Design review: a minibinder for a gammaproteobacterial thioesterase

The starting design is an 83-residue, three-helix minibinder against a thioesterase from Gammaproteobacteria. Nothing here has been assayed: every structure and every effect on binding is a model's prediction.

Target sequence: MKHEKVFPELCDGIEIKKDMCDYNGHMNVLFYFKIFIDNLETYYENELGFSKEYFSKGFSSFSLEDNIRYLKECKINQVVSTRFRLHSINKKLIHLVSIMINESNEVCSIYETVIAHIDMTKRKTVNMEGRFFENIKIICERHNETEINLPLKLSIKPVS

Starting binder sequence: GKESVEELIRKLKKAFKEFMKLLKEFRSSKGMTLEEKKELLEELAALFAEIKKIFREIFKENPKLTKAHKKVLRRIFRAVFNQ

The two are predicted to dock like this:
């Protein structure tokens, strides 16, 4: 309920399968990461502009820091979904926060990532520019209409 | 033609070594794209499944295990599944 206001972007539910679990039926920590990462792929491409065109221009987006917290066990045959927000940006960096939610609407895991906009020729972080930056800024402003309701482990210097 | 316990343990050690190498690379990686992280996680998931399969094969056969075998199996099991 409150999760959808704080984390407006929803990814489809995933049923936890035997192959994701240890021998006691609990999902291995590897698959928490995998679910978060897999669920972000389409959004990165379609909404953030990390598209084939972006890559063909010689840019990329590198993860500089990741943080994951495990709050509740996820078990075989349960369904989990993820929600996320763009929490903070500056001209070079994006701080994304994602939660994993079970069928009881409880937060099972929290994932944070700091993503850098990279010039691949120089292999250096550079400013995001033009409509690319403005689109990401608009998304971040929209996501922050509701304050974050959980403590964060990562941070970036906000846009001044 | 079923594999011997010795062959299964050899395969397990090889898969475990690669799993731990890639896991260290994932944990220590800086400047990895989403696609690169996804590819690495796919490799780790495949190795996790392979390690599970080998353990299942070892215990399905219910073999007589030496003390050395048991020590190696416990170490790998804890490193992959309990940590």
């Amino acid at each position: 309920m409150k999760h959808e206001k704080v984390f407006p972007e929803l990814c489809d539910g995933i049923e936890i399968k035997k192959d994701m679990c240890d021998y006691n039926g609990h999902m291995n920590v590897l698959f928490y990461f995998k679910i978060f990462i897999d669920n972000l792929e389409t959004y990165y491409e379609n909404e953030l502009g990390f598209s084939k065109e972006y890559f063909s221009k010689g840019f990329s987006s590198f993860s500089l820091e990741d943080n994951i917290r495990y709050l509740k066990e996820c078990k075989i045959n349960q369904v989990v979904s993820t929600r996320f927000r763009l929490h903070s940006i500056n001209k070079k960096l994006i701080h994304l926060v994602s939660i994993m939610i079970n069928e009881s609407n409880e937060v099972c895991s929290i994932y944070e990532t700091v993503i850098a906009h990279i010039d691949m020729t120089k292999r250096k972080t550079v400013n995001m520019e033009g409509r690319f930056f403005e689109n990401i800024k608009i998304i971040c402003e929209r996501h922050n209409e509701t304050e974050i309701n959980l403590p964060l482990k990562l941070s970036i210097k906000p846009v001044s | 033609g079923k594999e011997s316990v010795e062959e299964l343990i050899r395969k397990l050690k090889k898969a475990f070594k690669e799993f731990m190498k890639l896991l260290k690379e994932f944990r220590s990686s800086k400047g990895m794209t989403l696609e690169e992280k996804k590819e690495l996680l796919e490799e780790l998931a495949a190795l996790f499944a392979e390690i599970k399969k080998i353990f299942r094969e070892i215990f399905k056969e219910n073999p007589k295990l030496t003390k050395a075998h048991k020590k190696v199996l416990r170490r790998i099991f804890r490193a992959v599944f309990n940590q």

Helix 2 of the binder lies along the site. At its start, L34, K37 and K38 meet target Y44, D66 and E41, respectively. In the middle, L41, L44, A45 and F48 cover target L30, F31, F33 and I37. Further along, K52 reaches the target loop around Y23, joined by F77 and F81 from helix 3. Helix 1 places F26 on target F33. Below, residues belong to the binder unless marked as the target's.

Mutant 1 combines F26W, K30E, K37W and F81R. F26 rests on target F33, K30 grazes target S63 and L64, K37 touches target I37 and bonds to target S63 and D66, and F81 lies against target D22 and Y23. The variant is thought to leave the binder far less able to bind. No reliable pose emerges. Losing a salt bridge and an aromatic contact while adding bulky tryptophans could all contribute. The starting design stays.

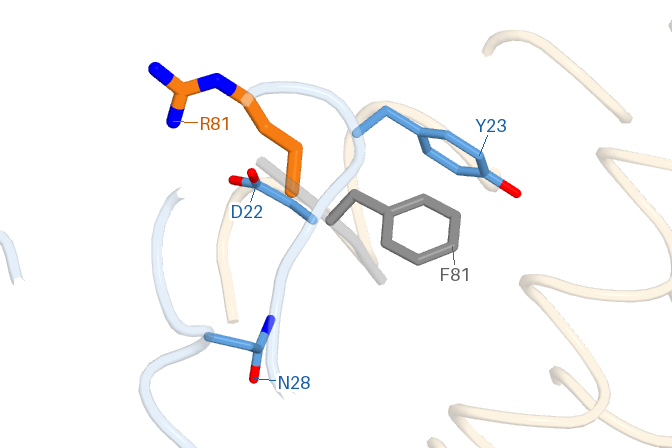
F81R laid onto the earlier pose near target D22, Y23 and N28, with the old side chain gray, the new one orange and target residues blue. Throughout, dashed lines are the polar contacts of just the one model drawn; the discussion ignores those that don't recur across predictions.

Mutant 2 is K52H alone. K52 hydrogen-bonds to the backbone of target K18 and C21, and both packs and bonds with target Y23. This binder is predicted to be a much stronger hit than the starting design. H52 keeps those interactions, adds a hydrogen bond to target Y23 and packs on target K18. Nearby, F48 gains target D19 and M20, and A49 gains target D19. A compact ring that can both donate and accept hydrogen bonds probably fits this loop more snugly than a flexible lysine. K52H is carried forward.

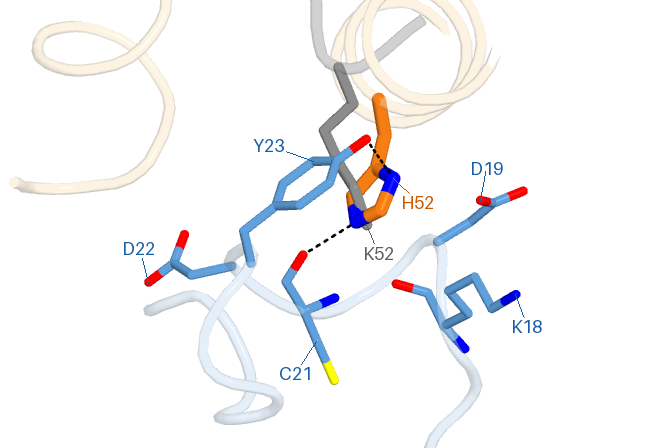
K52H beside target K18, D19, C21, D22 and Y23.

Mutant 3 carries M32S, K37R, H52K and N82S. M32 makes a backbone bond with target S63, K37 touches target I37, S63 and D66, H52 sits in the target's Y23 loop, and N82 brushes target D22, N28 and V29. Relative to the best design so far, the predicted effect is to reduce binding. S32 keeps the backbone bond, R37 keeps only the salt bridge to target D66, and S82 bonds to target D22. The contacts that arrived with histidine disappear, making the return to lysine the likeliest cause. The set is dropped.

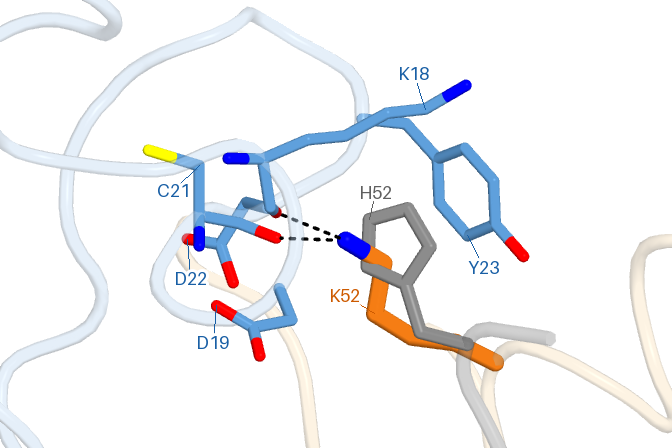
H52K beside target K18, C21 and Y23.

Mutant 4 makes F26V, F48N, H52R and F55W. F26 touches target F33, F48 spreads over target D19 to C21, N28 and F31, H52 bonds to the target's Y23 loop, and F55 leans on target Y23. With these in place, the binder is expected to bind far worse. The model cannot place it with confidence. A small polar asparagine is unlikely to fill the space of F48, and arginine may not fit where histidine does, but the effects cannot be separated. None is kept.

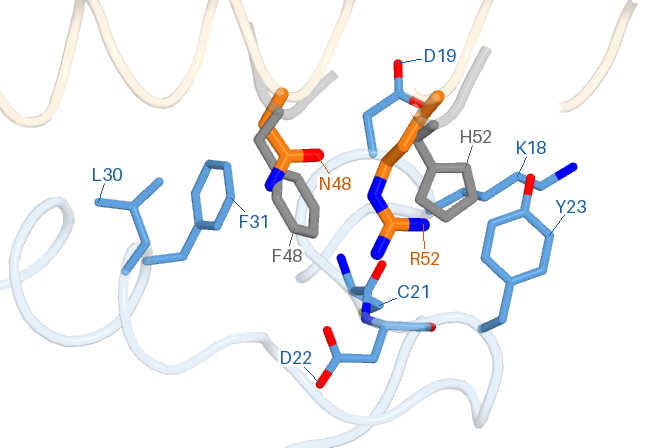
H52R and F48N laid onto the earlier pose near target K18, Y23, L30 and F31.

Mutant 5 is F81W, replacing the ring that lies against target D22 and Y23. Bearing this mutation, the binder is predicted to bind less strongly. W81 keeps target D22 but leaves Y23, while H52 loses its hydrogen bonds to target Y23 and its packing on target K18. The larger indole seems to disturb the arrangement around that tyrosine, so the cost spreads to a neighbour. F81 stays.

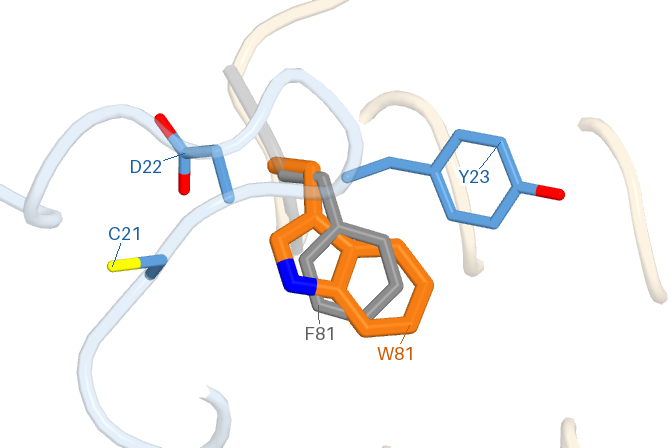
F81W beside target C21, D22 and Y23.

Mutant 6 brings together K37R, A49K, R56D and Q83N. K37 engages target I37, S63 and D66, A49 touches target D19, and Q83 has no steady contact. R56 touches target Y23 and pairs with target D19, but also lies against the like-charged target K18. With these mutations, modelled binding is improved. D56 forms a salt bridge with target K18 and hydrogen-bonds to target Y23. K49 reaches target F31 as well as D19, R37 holds target D66, N83 skims target N28 and V29, and F48 adds target L30. Turning repulsion into attraction at position 56 is an appealing explanation, though no mutant isolates it. All four are carried forward.

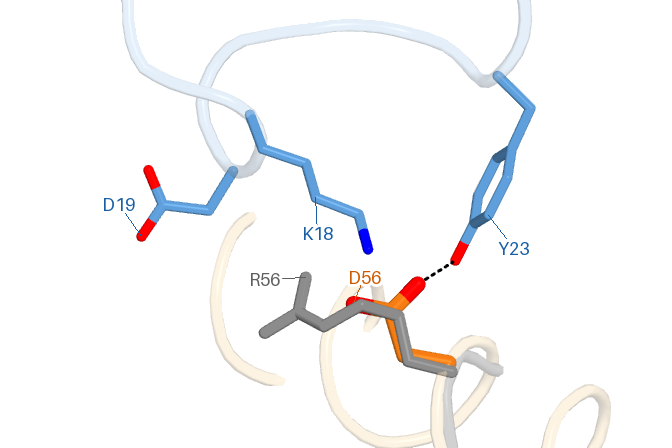
R56D beside target K18, D19 and Y23.

Mutant 7 combines F26I, L41A, F77M and F81M. F26 touches target F33, L41 covers target F33 and I37, and F77 and F81 lie on target Y23, with F81 also on target D22. The variant is thought to be far less able to bind. The replacements at 26, 77 and 81 keep their partners, but A41 trades target I37 for K34. L44 also comes off target L30, and H52 loses a bond to target Y23. Smaller side chains probably leave the hydrophobic face underfilled, even where contact persists. The set is dropped.

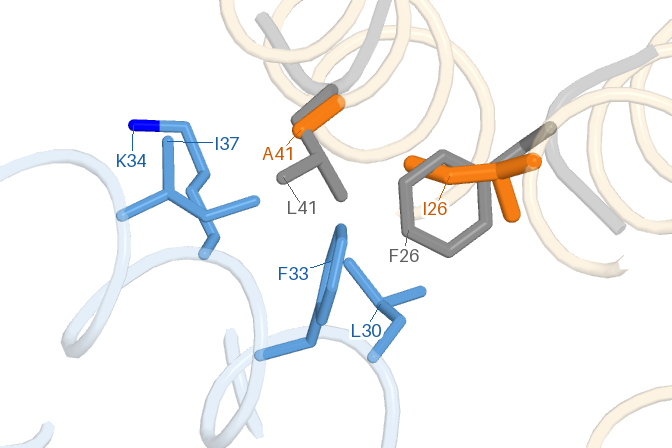
L41A and F26I beside target L30, F33, K34 and I37.

Mutant 8 carries F19Y, T33S, F48L and K49P. F19 grazes target L30, T33 rests on target F62, F48 spans target D19 to C21, N28, L30 and F31, and K49 touches target D19 and F31. This binder is a much weaker predicted hit than the best design so far. Y19 packs on target L30 and S33 keeps its partner, but L48 retains only target N28 and F31, P49 only target D19, and H52 lets go of target K18 and D19. Leucine's shorter reach and proline's tendency to disrupt a helix are both plausible causes. None is kept.

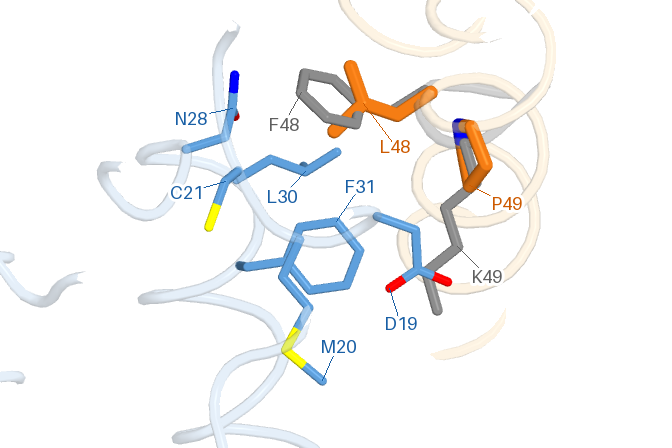
F48L and K49P beside target D19, M20, C21, N28, L30 and F31.

Mutant 9 is L44K, at a leucine whose partner is target L30. Its computed effect is to reduce binding sharply. No dependable pose is found. Lysine probably puts a charge into a hydrophobic contact with nothing to compensate it, and may also unsettle the binder's own packing. L44 stays.

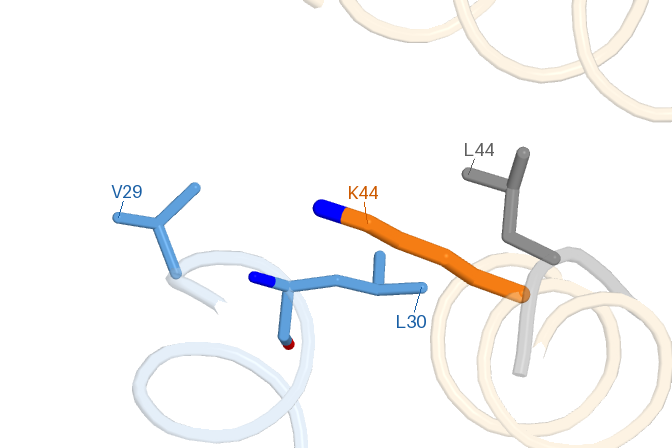
L44K laid onto the earlier pose near target V29 and L30.

Mutant 10 makes F26L, F55M, L73M and F77L. F26 sits on target F33, F55 and F77 sit on target Y23, and L73 has no steady contact. With these in place, the binder is expected to bind about the same. L26, M55 and L77 keep the same partners, and M73 stays clear of the target. Those three contacts appear to be served adequately by hydrophobic side chains without a ring. The best design so far is unchanged.

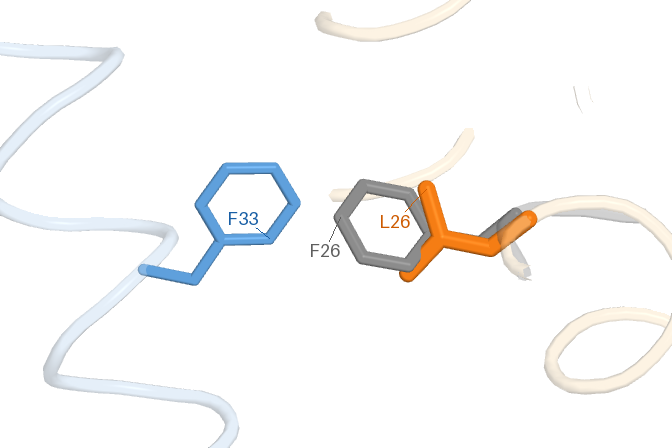
F26L beside target F33.

Mutant 11 is N82S, in the binder's tail, where N82 now makes no lasting contact. The binder is predicted to bind with essentially unchanged strength. S82 makes no lasting contact either, so this polar swap presumably has little to act on. It is not kept.

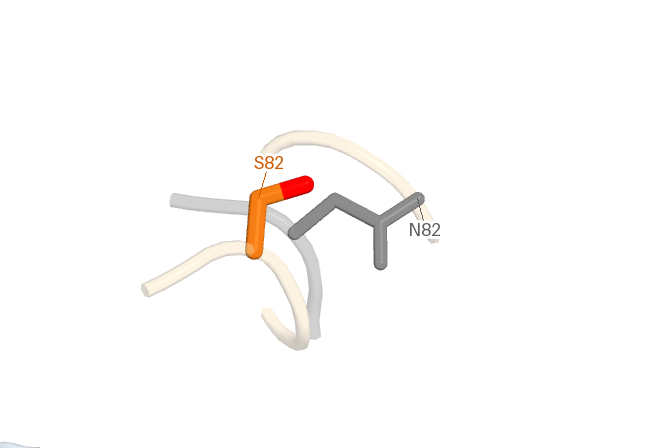
N82S, with no target residue close enough to draw.

Mutant 12 is I76V, at a helix 3 position without a regular target partner. With this mutation, modelled binding is more or less untouched. V76 also stays off the target. Elsewhere, N83 gains a hydrogen bond to target N28 and F48 loses target C21, with no evident net effect. I76 stays.

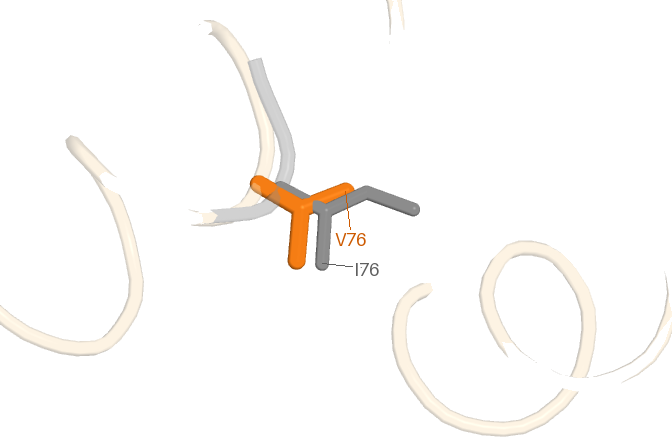
I76V, with no target residue in drawing range.

Mutant 13 combines L34M, H52E, F81T and N83T. L34 nestles among target Y44, F50, S61, S63 and I115, H52 bonds to target K18, C21 and Y23, F81 lies on target D22 and Y23, and N83 skims target N28 and V29. The variant is thought to leave the binder much less able to bind. M34 loses target F50 and S63, E52 loses the backbone bonds to target K18 and C21, T81 leaves target Y23, and T83 only grazes target V29. Glutamate cannot normally donate hydrogen bonds and lands beside the acidic target D22, a likely penalty, though both ends of the interface suffer. The set is dropped.

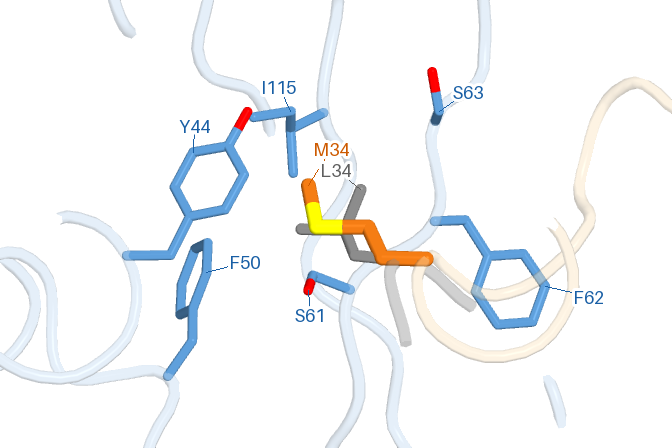
L34M among target Y44, F50, S61, S63 and I115.

Mutant 14 is M32S, at a loop residue now only lightly touching target F62 and S63. This binder is predicted to be a comparable hit to the best design so far. S32 makes a backbone-to-backbone hydrogen bond with target S63. Methionine made that bond in earlier designs, so the side chain seems to matter little. It is not kept.

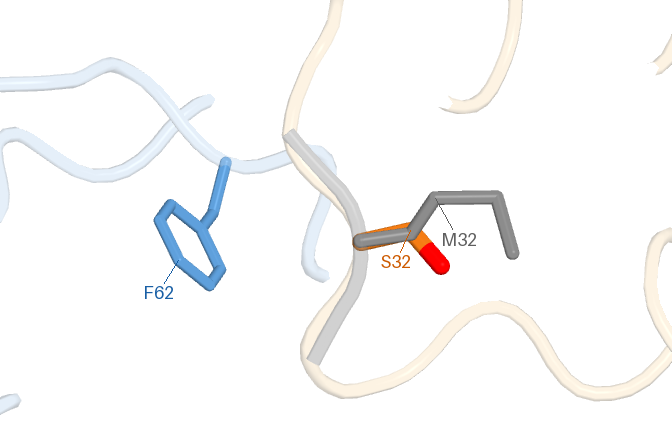
M32S beside target F62.

Mutant 15 is E39N, at a helix 2 position with no steady target contact. Its computed effect on binding is essentially nothing. N39 likewise finds no partner, suggesting that this charge plays little part in the interface. E39 stays.

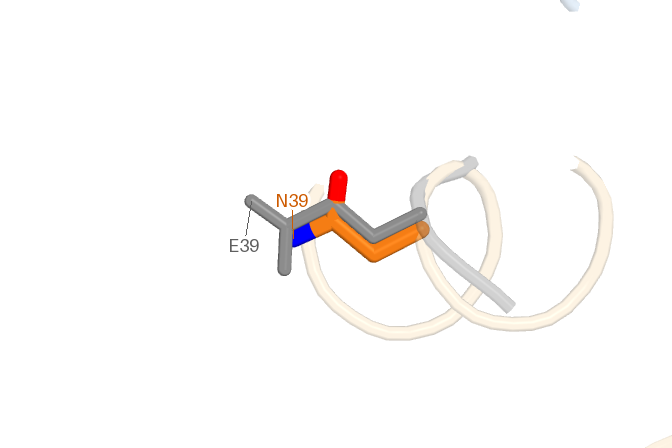
E39N, with no target residue near enough to show.

Mutant 16 carries L41M, E42R, F48L and F81A. L41 covers target F33 and I37, E42 lies near the like-charged target D38, F48 bridges the target's D19 and F31 regions, and F81 rests on target D22 and Y23. With these in place, the binder is expected to bind far worse. Its placement becomes uncertain. Arginine might suit target D38, but shrinking both F48 and F81 probably outweighs any benefit. None is kept.

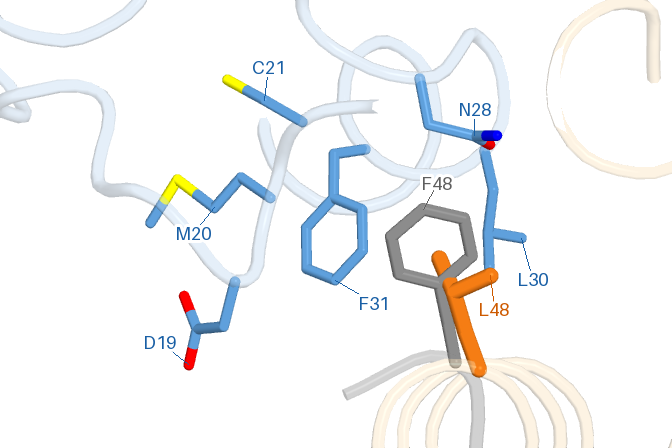
F48L laid onto the earlier pose near target D19, C21, N28 and F31.

Mutant 17 makes E42F, H52L, F55L and F77W. E42 sits near target D38, H52 bonds to the target's Y23 loop, and F55 and F77 pack on target Y23. Bearing these mutations, the binder is predicted to bind less strongly. F42 merely brushes target K34, while L55 and W77 stay on target Y23. L52 packs on target D19 and Y23 but makes no hydrogen bonds, and D56 loses its salt bridge to target K18. The missing polar interactions are the likeliest reason. The set is dropped.

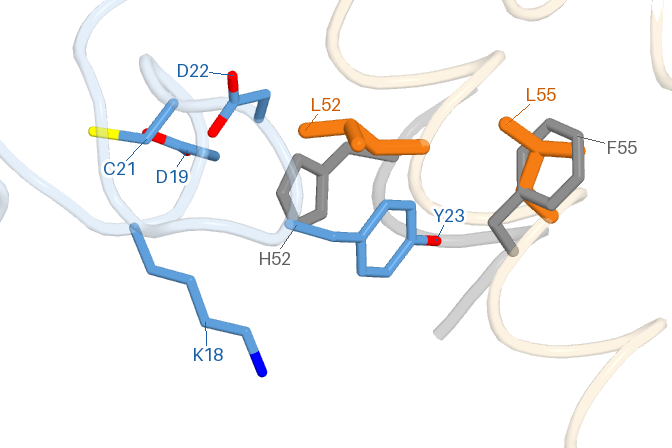
H52L and F55L beside target K18, D19, C21 and Y23.

The best design overall is mutant 6, which differs from the start by K37R, A49K, K52H, R56D and Q83N. It is predicted to bind far better than the starting design, with a confidently modelled interface.

Final binder sequence: GKESVEELIRKLKKAFKEFMKLLKEFRSSKGMTLEERKELLEELAALFKEIHKIFDEIFKENPKLTKAHKKVLRRIFRAVFNN

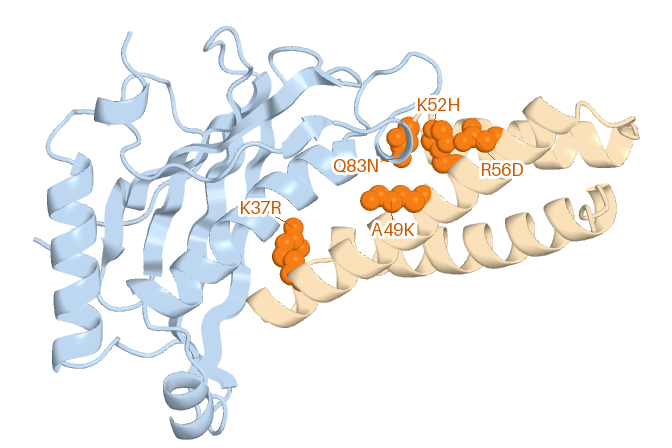
The final complex, with the target pale blue, the binder pale orange and side chains that differ from the start as orange spheres.

The predictions favor a binder that grips the target loop from K18 to Y23 with hydrogen bonds and surrounds it with close packing. Histidine at 52 has the clearest support: it improves on lysine by itself, and every mutant that replaces it fares worse. Phenylalanine at 81 suits target D22 and Y23 better than tryptophan. Phenylalanine also looks preferable at 48, where it links that loop to target L30 and F31, although it is only changed alongside other residues.

Along helix 2, the predictions favor leucine at 44 against target L30 and, less certainly, at 41 against target F33 and I37 and at 34 beside target Y44 and F50. Charges complement this core: D56 faces target K18, R37 faces target D66, and K38 faces target E41, though none is tested alone. Positions 26, 55 and 77 accept other sizeable hydrophobic side chains, and 32, 39, 76 and 82 tolerate the mutations tried singly there. The changes to avoid are lysine at 44, extra bulk at 81, loss of the histidine's hydrogen bonds and, probably, smaller side chains at 41, 48 or 81 and proline within helix 2.